Side chain choices for a minibinder against a helix-turn-helix protein

The target is a helix-turn-helix domain protein from Bacillota, and the sequence used here may be just one domain of it: MNVNKLKGKIVENEMNIRELAEKIGVDRSTLYRKLNNKGDTLSIKEANRIVYVLNLTKEEATAIFFNIDVASCAKKESEKGVECF

Its site spans helices and neighbouring loops, mixing hydrophobic side chains with polar and charged ones. The starting design is a 94-residue minibinder: SAARIRRLRNQLRLAAWYIKLFGEMPEEEGRKLSAVAKELNKLESEEEIKEKGKELMKFVAKNKEAGRLLIAVLRNAFGEEMGREAARIYEENQ

Predicted starting complex, target first:
Amino acid sequence: MNVNKLKGKIVENEMNIRELAEKIGVDRSTLYRKLNNKGDTLSIKEANRIVYVLNLTKEEATAIFFNIDVASCAKKESEKGVECF
Amino acid sequence: SAARIRRLRNQLRLAAWYIKLFGEMPEEEGRKLSAVAKELNKLESEEEIKEKGKELMKFVAKNKEAGRLLIAVLRNAFGEEMGREAARIYEENQ
Repeated sequence: MNVNKLKGKIVENEMNIRELAEKIGVDRSTLYRKLNNKGDTLSIKEANRIVYVLNLTKEEATAIFFNIDVASCAKKESEKGVECF
Repeated sequence: SAARIRRLRNQLRLAAWYIKLFGEMPEEEGRKLSAVAKELNKLESEEEIKEKGKELMKFVAKNKEAGRLLIAVLRNAFGEEMGREAARIYEENQ
């Protein structure tokens, strides 16, 4: 998971990690620990709520949860003919 | 390592969830996808997880966006060789 992009979206939504935890129904210290662990233990329910609360687009969710940059992938595909995303 | 195996399982499970959530997939196929992805919780080796990833590729190949996403996830998780194999499976199931 791209934690820095997630934090950027949190700030864009005029929130902090505590407020996000409250809105998705997770204890603050638990969410903080999960994000420090690169989301290795993030549940599907928690991921779904994050998408809803932060109003993530399909592209944003892909970049955050899978650490895949769609724009960079498209450029590589164009230059090298390698299939991306 | 145990941490790497957990990360690989989680990445593929989230990919399956994402495809079901954002993909244009019939509800019955979505249930089958979820059932296959749930089997990931029982896998203890990188090789078993790779094989499950290939199985998932066959389920999602008919959806272009879903198939391309899973190819990218497998490439990111296991490297370029796995990415090329995933793309081959995608093309075979068109």

Binder helix 1 lies against target Ile44, Val51, Lys58, Phe65 and Phe66, while helix 4 reaches target Phe66 and Phe85. All structures and binding outcomes here come from computation rather than measurement. Each mutant is compared with the baseline, the best design up to that point.

Problem. What happens if we change binder leucine 69 to phenylalanine, in helix 4?

Solution. We get a large predicted gain, and this mutant becomes the baseline. Leucine touches target Phe85, whereas the ring also reaches Phe66 and Ile68, probably filling this hydrophobic patch better. Elsewhere, binder Trp17 gains a hydrogen bond to target Asn48, and binder Phe22 meets target Thr57.

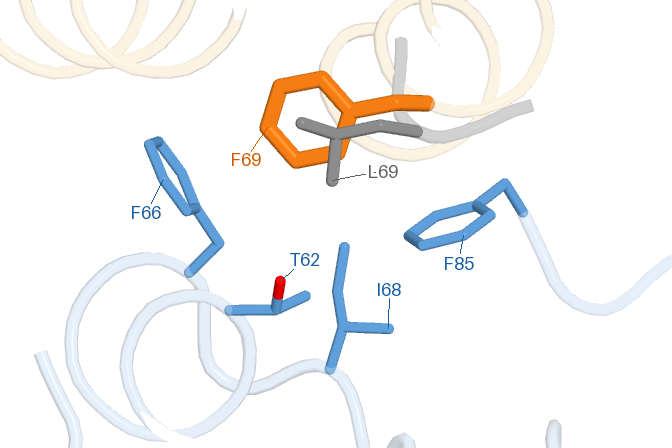
Leucine 69 to phenylalanine near target Phe66, Ile68 and Phe85, with the old side chain gray, the new one orange and target residues blue. Here and below, any dashes link polar atoms that lie close in one sampled model; the discussion ignores those that don't recur across predictions.

Problem. What about binder leucine 21 to lysine, in helix 1?

Solution. This is a predicted gain, and the substitution is kept. Lysine preserves leucine's contact with target Val51 and adds a hydrogen bond to Asn48, although binder Phe22 leaves target Thr57. A hydrocarbon stem with a polar tip seems to suit this mixed surface.

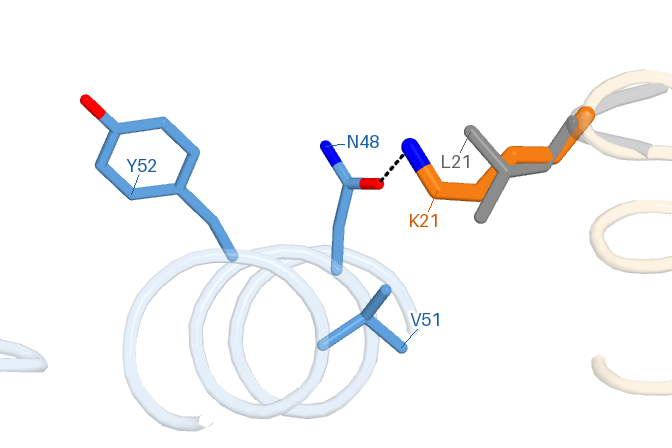
Leucine 21 to lysine beside target Asn48, Val51 and Tyr52.

Problem. Suppose we change binder tyrosine 18 to alanine in helix 1, and glycine 23 to phenylalanine in the following loop. What do you expect?

Solution. The pair gives a predicted gain and joins the baseline. Tyr18 makes hydrogen bonds to target Thr62 and the Lys58 backbone, and rests against both residues, Ala61 and Phe66. Alanine keeps only Phe66. However, the new Phe23 covers target Lys58 and Thr62, where glycine has no lasting contact. Binder Phe22 also gains target Val51 and Thr57, and binder Phe69 gains Val70. One ring may be standing in for another, but we cannot credit either substitution alone.

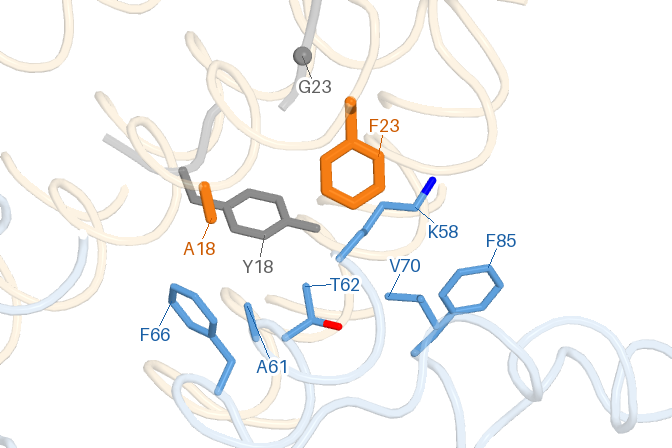
Tyrosine 18 to alanine and glycine 23 to phenylalanine, with target Lys58, Ala61, Thr62 and Phe66.

Problem. How does the binder fare with phenylalanine 22 to alanine in helix 1, plus isoleucine 71 to phenylalanine in helix 4?

Solution. It takes a large predicted loss. In the baseline, Phe22 sits against target Val51, Thr57, Lys58 and Ala61, and Ile71 against target Phe85. The mutant cannot be placed reliably on the target. Removing the Phe22 ring is a plausible cause, though the pair does not isolate it.

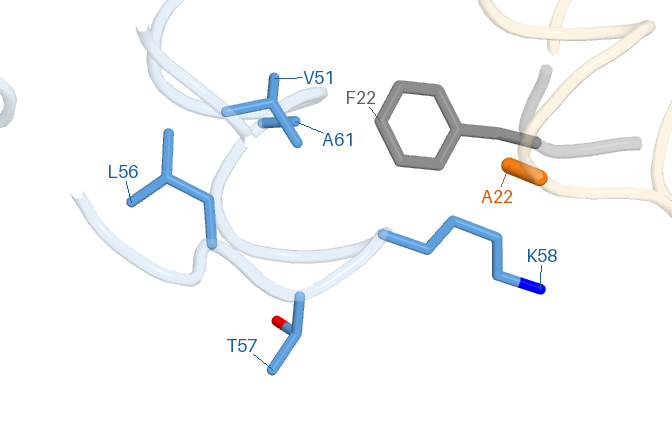
Phenylalanine 22 to alanine among target Val51, Thr57, Lys58 and Ala61.

Problem. What if the only substitution is binder phenylalanine 22 to aspartate?

Solution. The predicted loss is large. Of the ring's target partners, aspartate retains only Lys58, and binder Lys21 loses target Asn48 and Val51. A short, charged side chain appears ill suited to this largely nonpolar spot, even with a lysine nearby.

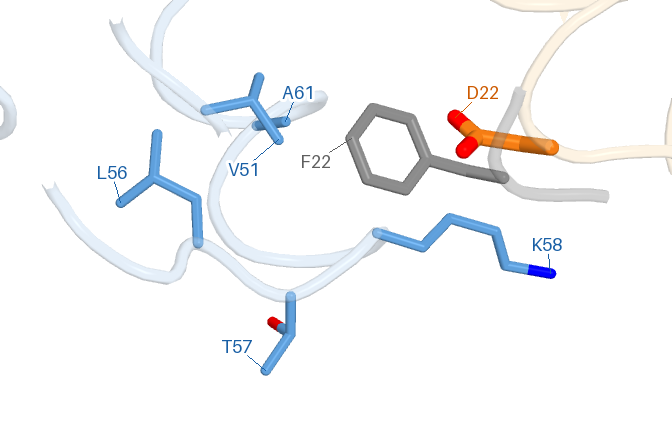
Phenylalanine 22 to aspartate, with target Val51, Thr57, Lys58 and Ala61.

Problem. Earlier in helix 1, what follows from changing binder leucine 14 to aspartate?

Solution. A large predicted loss follows. Leucine nestles against target Ile44 and Phe66, where burying a charge would probably be costly. The mutant has no trustworthy bound arrangement, so we cannot inspect its contacts.

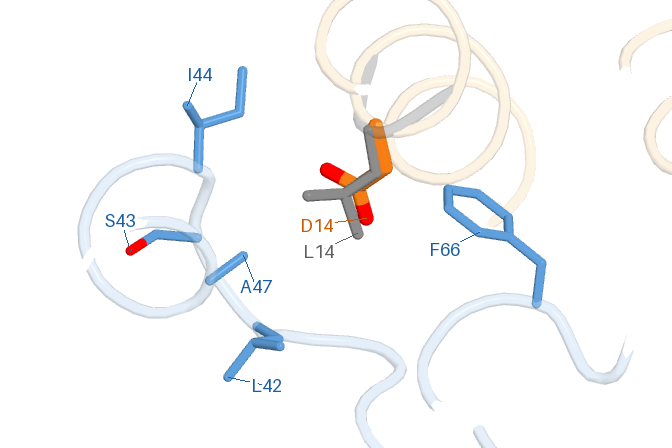
Leucine 14 to aspartate, overlaid on the baseline's pose near target Ile44 and Phe66.

Problem. In the binder's loop, what does phenylalanine 23 to asparagine do?

Solution. It brings a predicted loss. The ring lies against target Lys58 and Thr62, while asparagine only grazes Lys58. Binder Phe22 also loses target Val51 and Thr57, suggesting that Phe23 helps seat its neighbour.

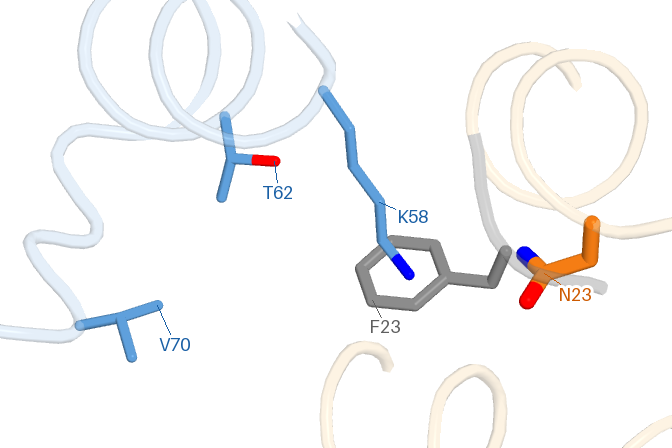
Phenylalanine 23 to asparagine near target Lys58, Thr62 and Val70.

Problem. And binder phenylalanine 23 to aspartate?

Solution. This too is a predicted loss. Aspartate forms a salt bridge with target Lys58 but gives up the ring's packing, including Thr62. Binder Phe22 loses target Thr57, and binder Phe69 loses Val70. The charge pair apparently does not repay the lost surface.

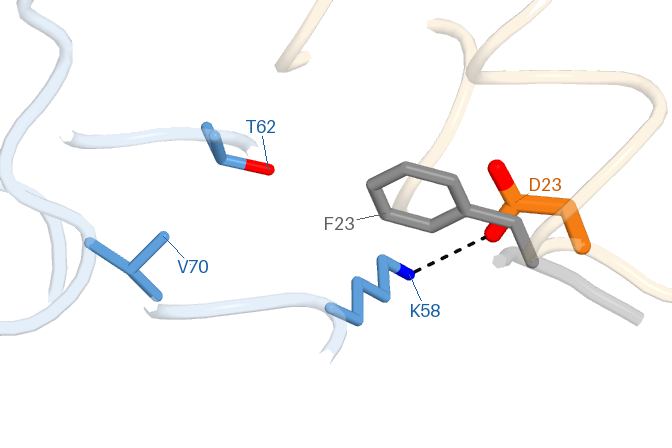
Phenylalanine 23 to aspartate near target Lys58, Thr62 and Val70.

Problem. What would you predict for binder phenylalanine 22 to isoleucine?

Solution. The answer is a large predicted loss. Isoleucine holds only target Lys58, letting go of Val51, Thr57 and Ala61. Binder Trp17 and Lys21 both lose their hydrogen bonds to target Asn48. Hydrophobicity alone seems insufficient, perhaps because a short, branched side chain lacks the ring's reach.

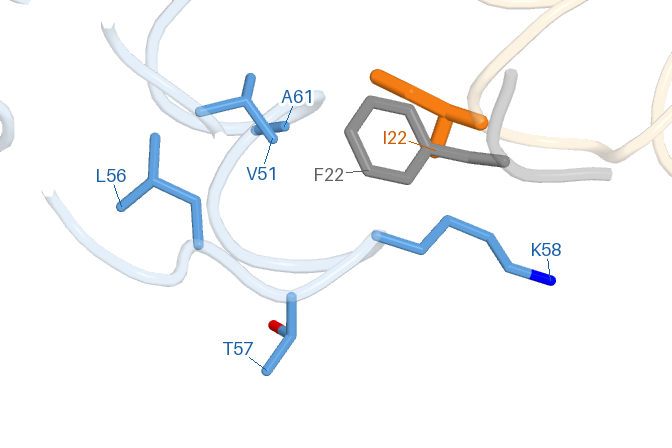
Phenylalanine 22 to isoleucine among target Val51, Thr57, Lys58 and Ala61.

Problem. How does binder phenylalanine 22 to methionine compare with the baseline?

Solution. We see a predicted loss, though a milder one than with isoleucine. Methionine keeps target Lys58 and Ala61 but misses Val51 and Thr57. Its long, flexible chain may replace part of what the broad ring supplies.

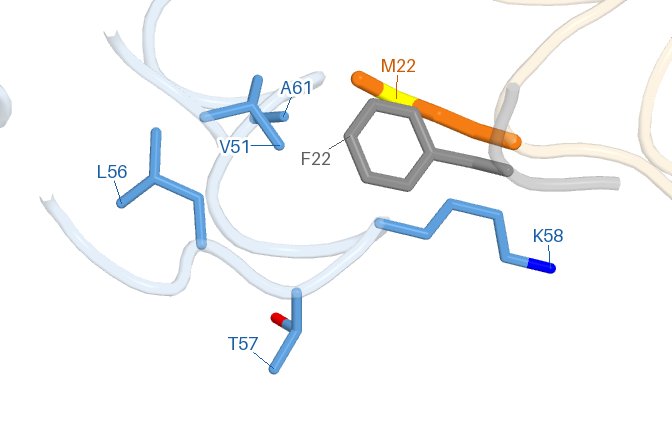
Phenylalanine 22 to methionine beside target Val51, Thr57, Lys58 and Ala61.

Problem. What happens if we now return binder phenylalanine 69 to leucine?

Solution. The reversal produces a predicted loss. Leucine touches target Thr62, Phe66 and Phe85, but lacks the ring's contacts with Ile68 and Val70. The hydrogen bond from binder Trp17 to target Asn48 also disappears. As in the first mutant, the larger ring appears to fit better.

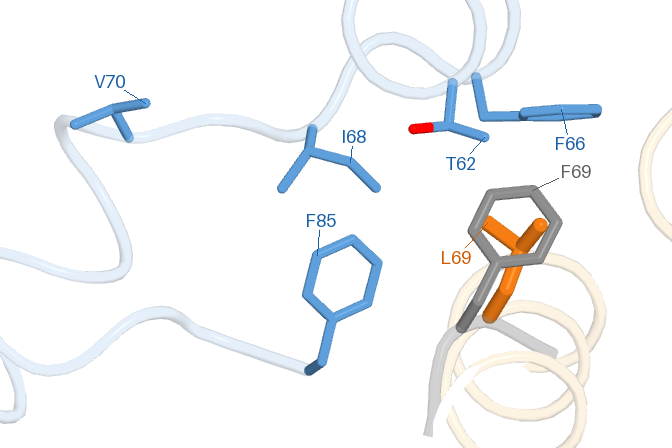
Phenylalanine 69 to leucine, with target Thr62, Phe66, Ile68, Val70 and Phe85.

Problem. Further along helix 4, what is the effect of binder arginine 75 to lysine?

Solution. Predicted binding is essentially unchanged, so arginine stays. Both side chains lean on target Phe85, but only arginine makes a hydrogen bond to its backbone. That bond seems to contribute little.

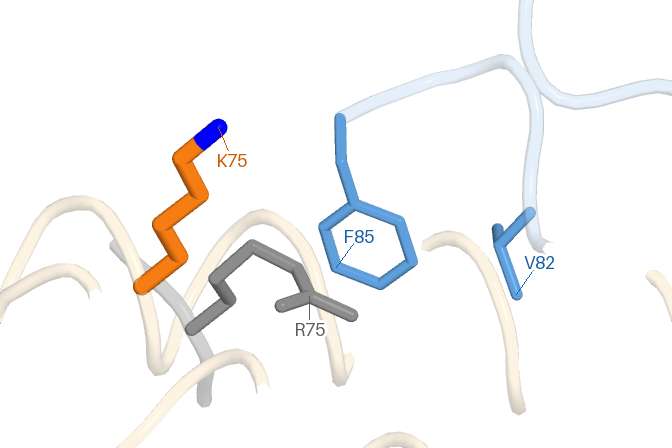
Arginine 75 to lysine near target Val82 and Phe85.

Problem. Take binder glutamine 11 to methionine together with phenylalanine 22 to glutamine, both in helix 1. What results?

Solution. A large predicted loss results, with no dependable model of the complex. In the baseline, Gln11 only brushes target Phe66, whereas Phe22 spans the patch from target Val51 to Ala61. The single substitutions at position 22 point to the missing ring, although Met11 may contribute.

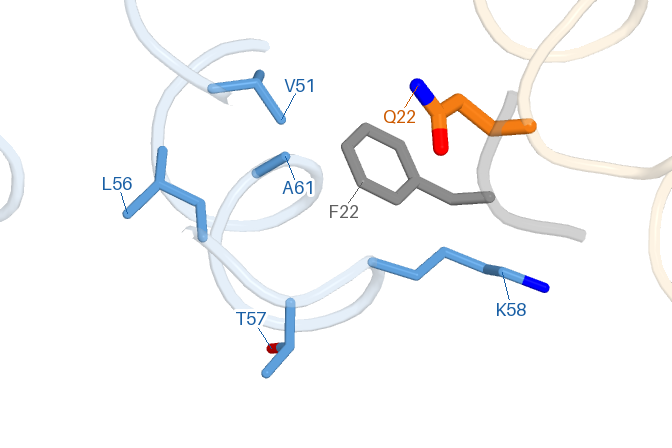
Phenylalanine 22 to glutamine among target Val51, Thr57, Lys58 and Ala61.

Problem. What about binder phenylalanine 23 to glutamate in the loop, combined with isoleucine 71 to phenylalanine in helix 4?

Solution. Together they give a predicted loss. Glu23 trades packing against target Lys58 and Thr62 for a salt bridge to Lys58. Phe71 keeps target Phe85 and adds Val82, Glu83 and Cys84. The outcome resembles that of aspartate at position 23, suggesting that the added contacts do not make up for the loop's ring, but Phe71 is never tested alone.

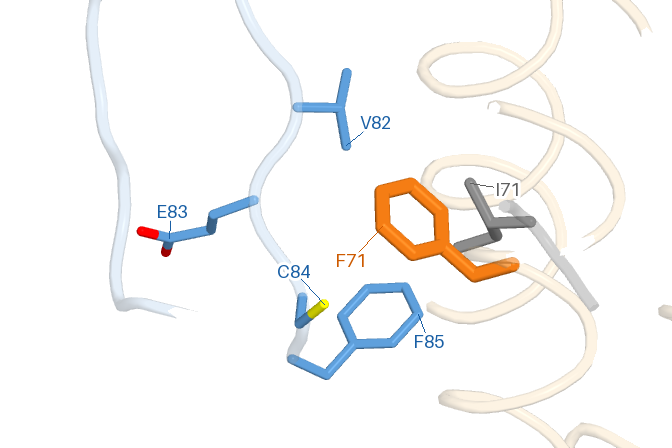
Isoleucine 71 to phenylalanine beside target Val82, Glu83, Cys84 and Phe85.

Problem. How does the design respond to binder arginine 75 to tryptophan?

Solution. The prediction stays about level, and the baseline stands. Tryptophan keeps the contact with target Phe85 and drops the backbone hydrogen bond. Since lysine behaves similarly, this position appears tolerant of quite different side chains.

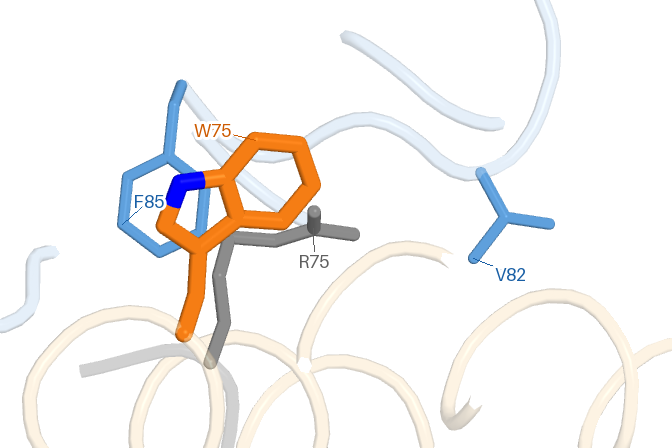
Arginine 75 to tryptophan near target Val82 and Phe85.

Problem. Also in helix 4, what comes of binder alanine 72 to leucine?

Solution. There is neither a clear predicted gain nor a loss, and alanine is retained. Leucine keeps alanine's contact with target Ile68 and adds Cys84. There seems to be room here, but little reward for filling it.

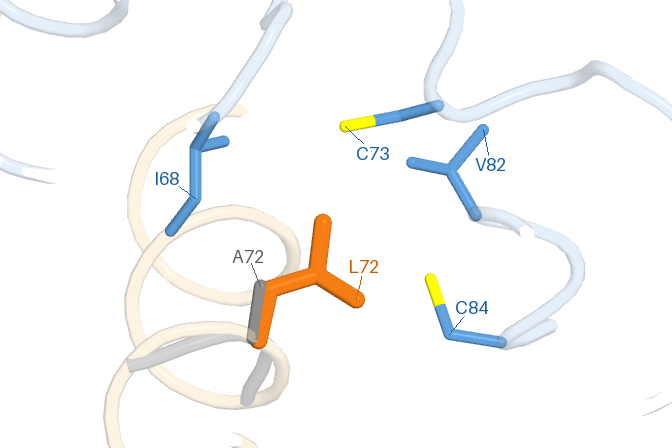
Alanine 72 to leucine, with target Ile68, Cys73, Val82 and Cys84.

Problem. Suppose we change binder tryptophan 17 to methionine in helix 1, and arginine 75 to phenylalanine in helix 4. Where does that leave us?

Solution. It leaves us with a large predicted loss and an uncertain placement of the binder. Baseline Trp17 contacts target Ile44, Ala47, Asn48, Val51 and Phe65, with a hydrogen bond to Asn48, while Arg75 engages target Phe85. Given the tolerance at position 75, losing tryptophan is the likelier cause, though this remains an inference.

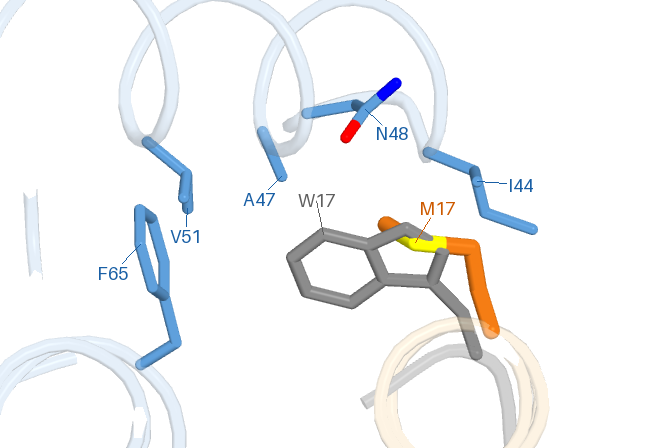
Tryptophan 17 to methionine among target Ile44, Ala47, Asn48, Val51 and Phe65.

Problem. What do you expect from binder leucine 14 to tyrosine, in helix 1?

Solution. This mutant shows a predicted loss. Tyrosine retains target Ile44 and Phe66 and adds hydrogen bonds to the backbone of Leu42 and Ser43. However, binder Asn10 loses its hydrogen bonds to the target backbone at Asp40 and Leu42, and binder Arg7 leaves Asp40. The bulkier side chain may win its bonds by displacing its neighbours.

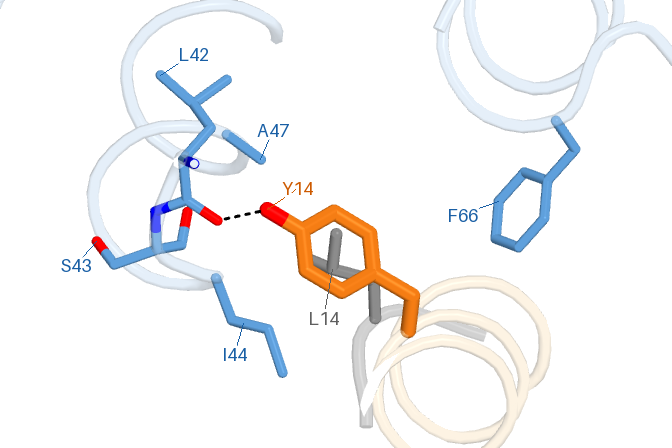
Leucine 14 to tyrosine near target Leu42, Ser43, Ile44 and Phe66.

The best design overall is the third mutant, a large predicted gain over the start with a confidently modelled interface. It carries leucine 69 to phenylalanine, leucine 21 to lysine, tyrosine 18 to alanine and glycine 23 to phenylalanine: SAARIRRLRNQLRLAAWAIKKFFEMPEEEGRKLSAVAKELNKLESEEEIKEKGKELMKFVAKNKEAGRFLIAVLRNAFGEEMGREAARIYEENQ

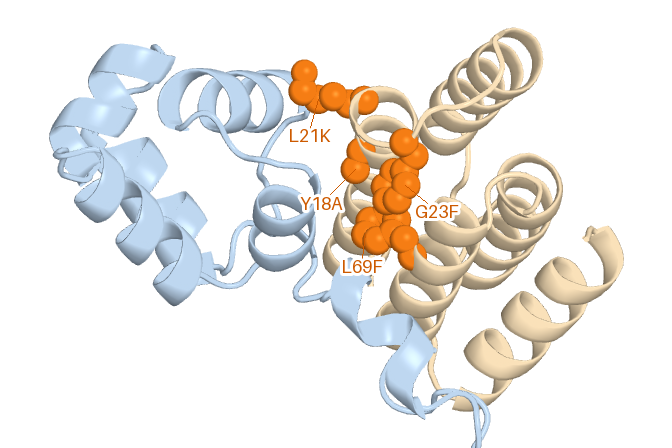
The final complex, with the target pale blue, the binder pale orange and the side chains that differ from the start as orange spheres.

So what does this target want from a binder? The predictions favor broad aromatic side chains on its nonpolar surfaces: binder Phe22 against target Val51, Thr57, Lys58 and Ala61, binder Phe23 over target Lys58 and Thr62, and binder Phe69 against target Phe66, Ile68 and Val70. Binder Trp17 probably belongs with them, although it is changed only as part of a pair. The predictions also favor leucine at binder position 14, beside target Ile44 and Phe66, and lysine at 21, which can touch target Val51 while bonding to Asn48. Alanine at binder position 18 is supported only in company with Phe23.

Binder positions 72 and 75 accept the single substitutions tried with little predicted effect. What the predictions discourage is aspartate or tyrosine at binder position 14, smaller or nonaromatic replacements at 22 and 69, and trading the ring at 23 for a polar side chain, even one that forms a salt bridge with target Lys58.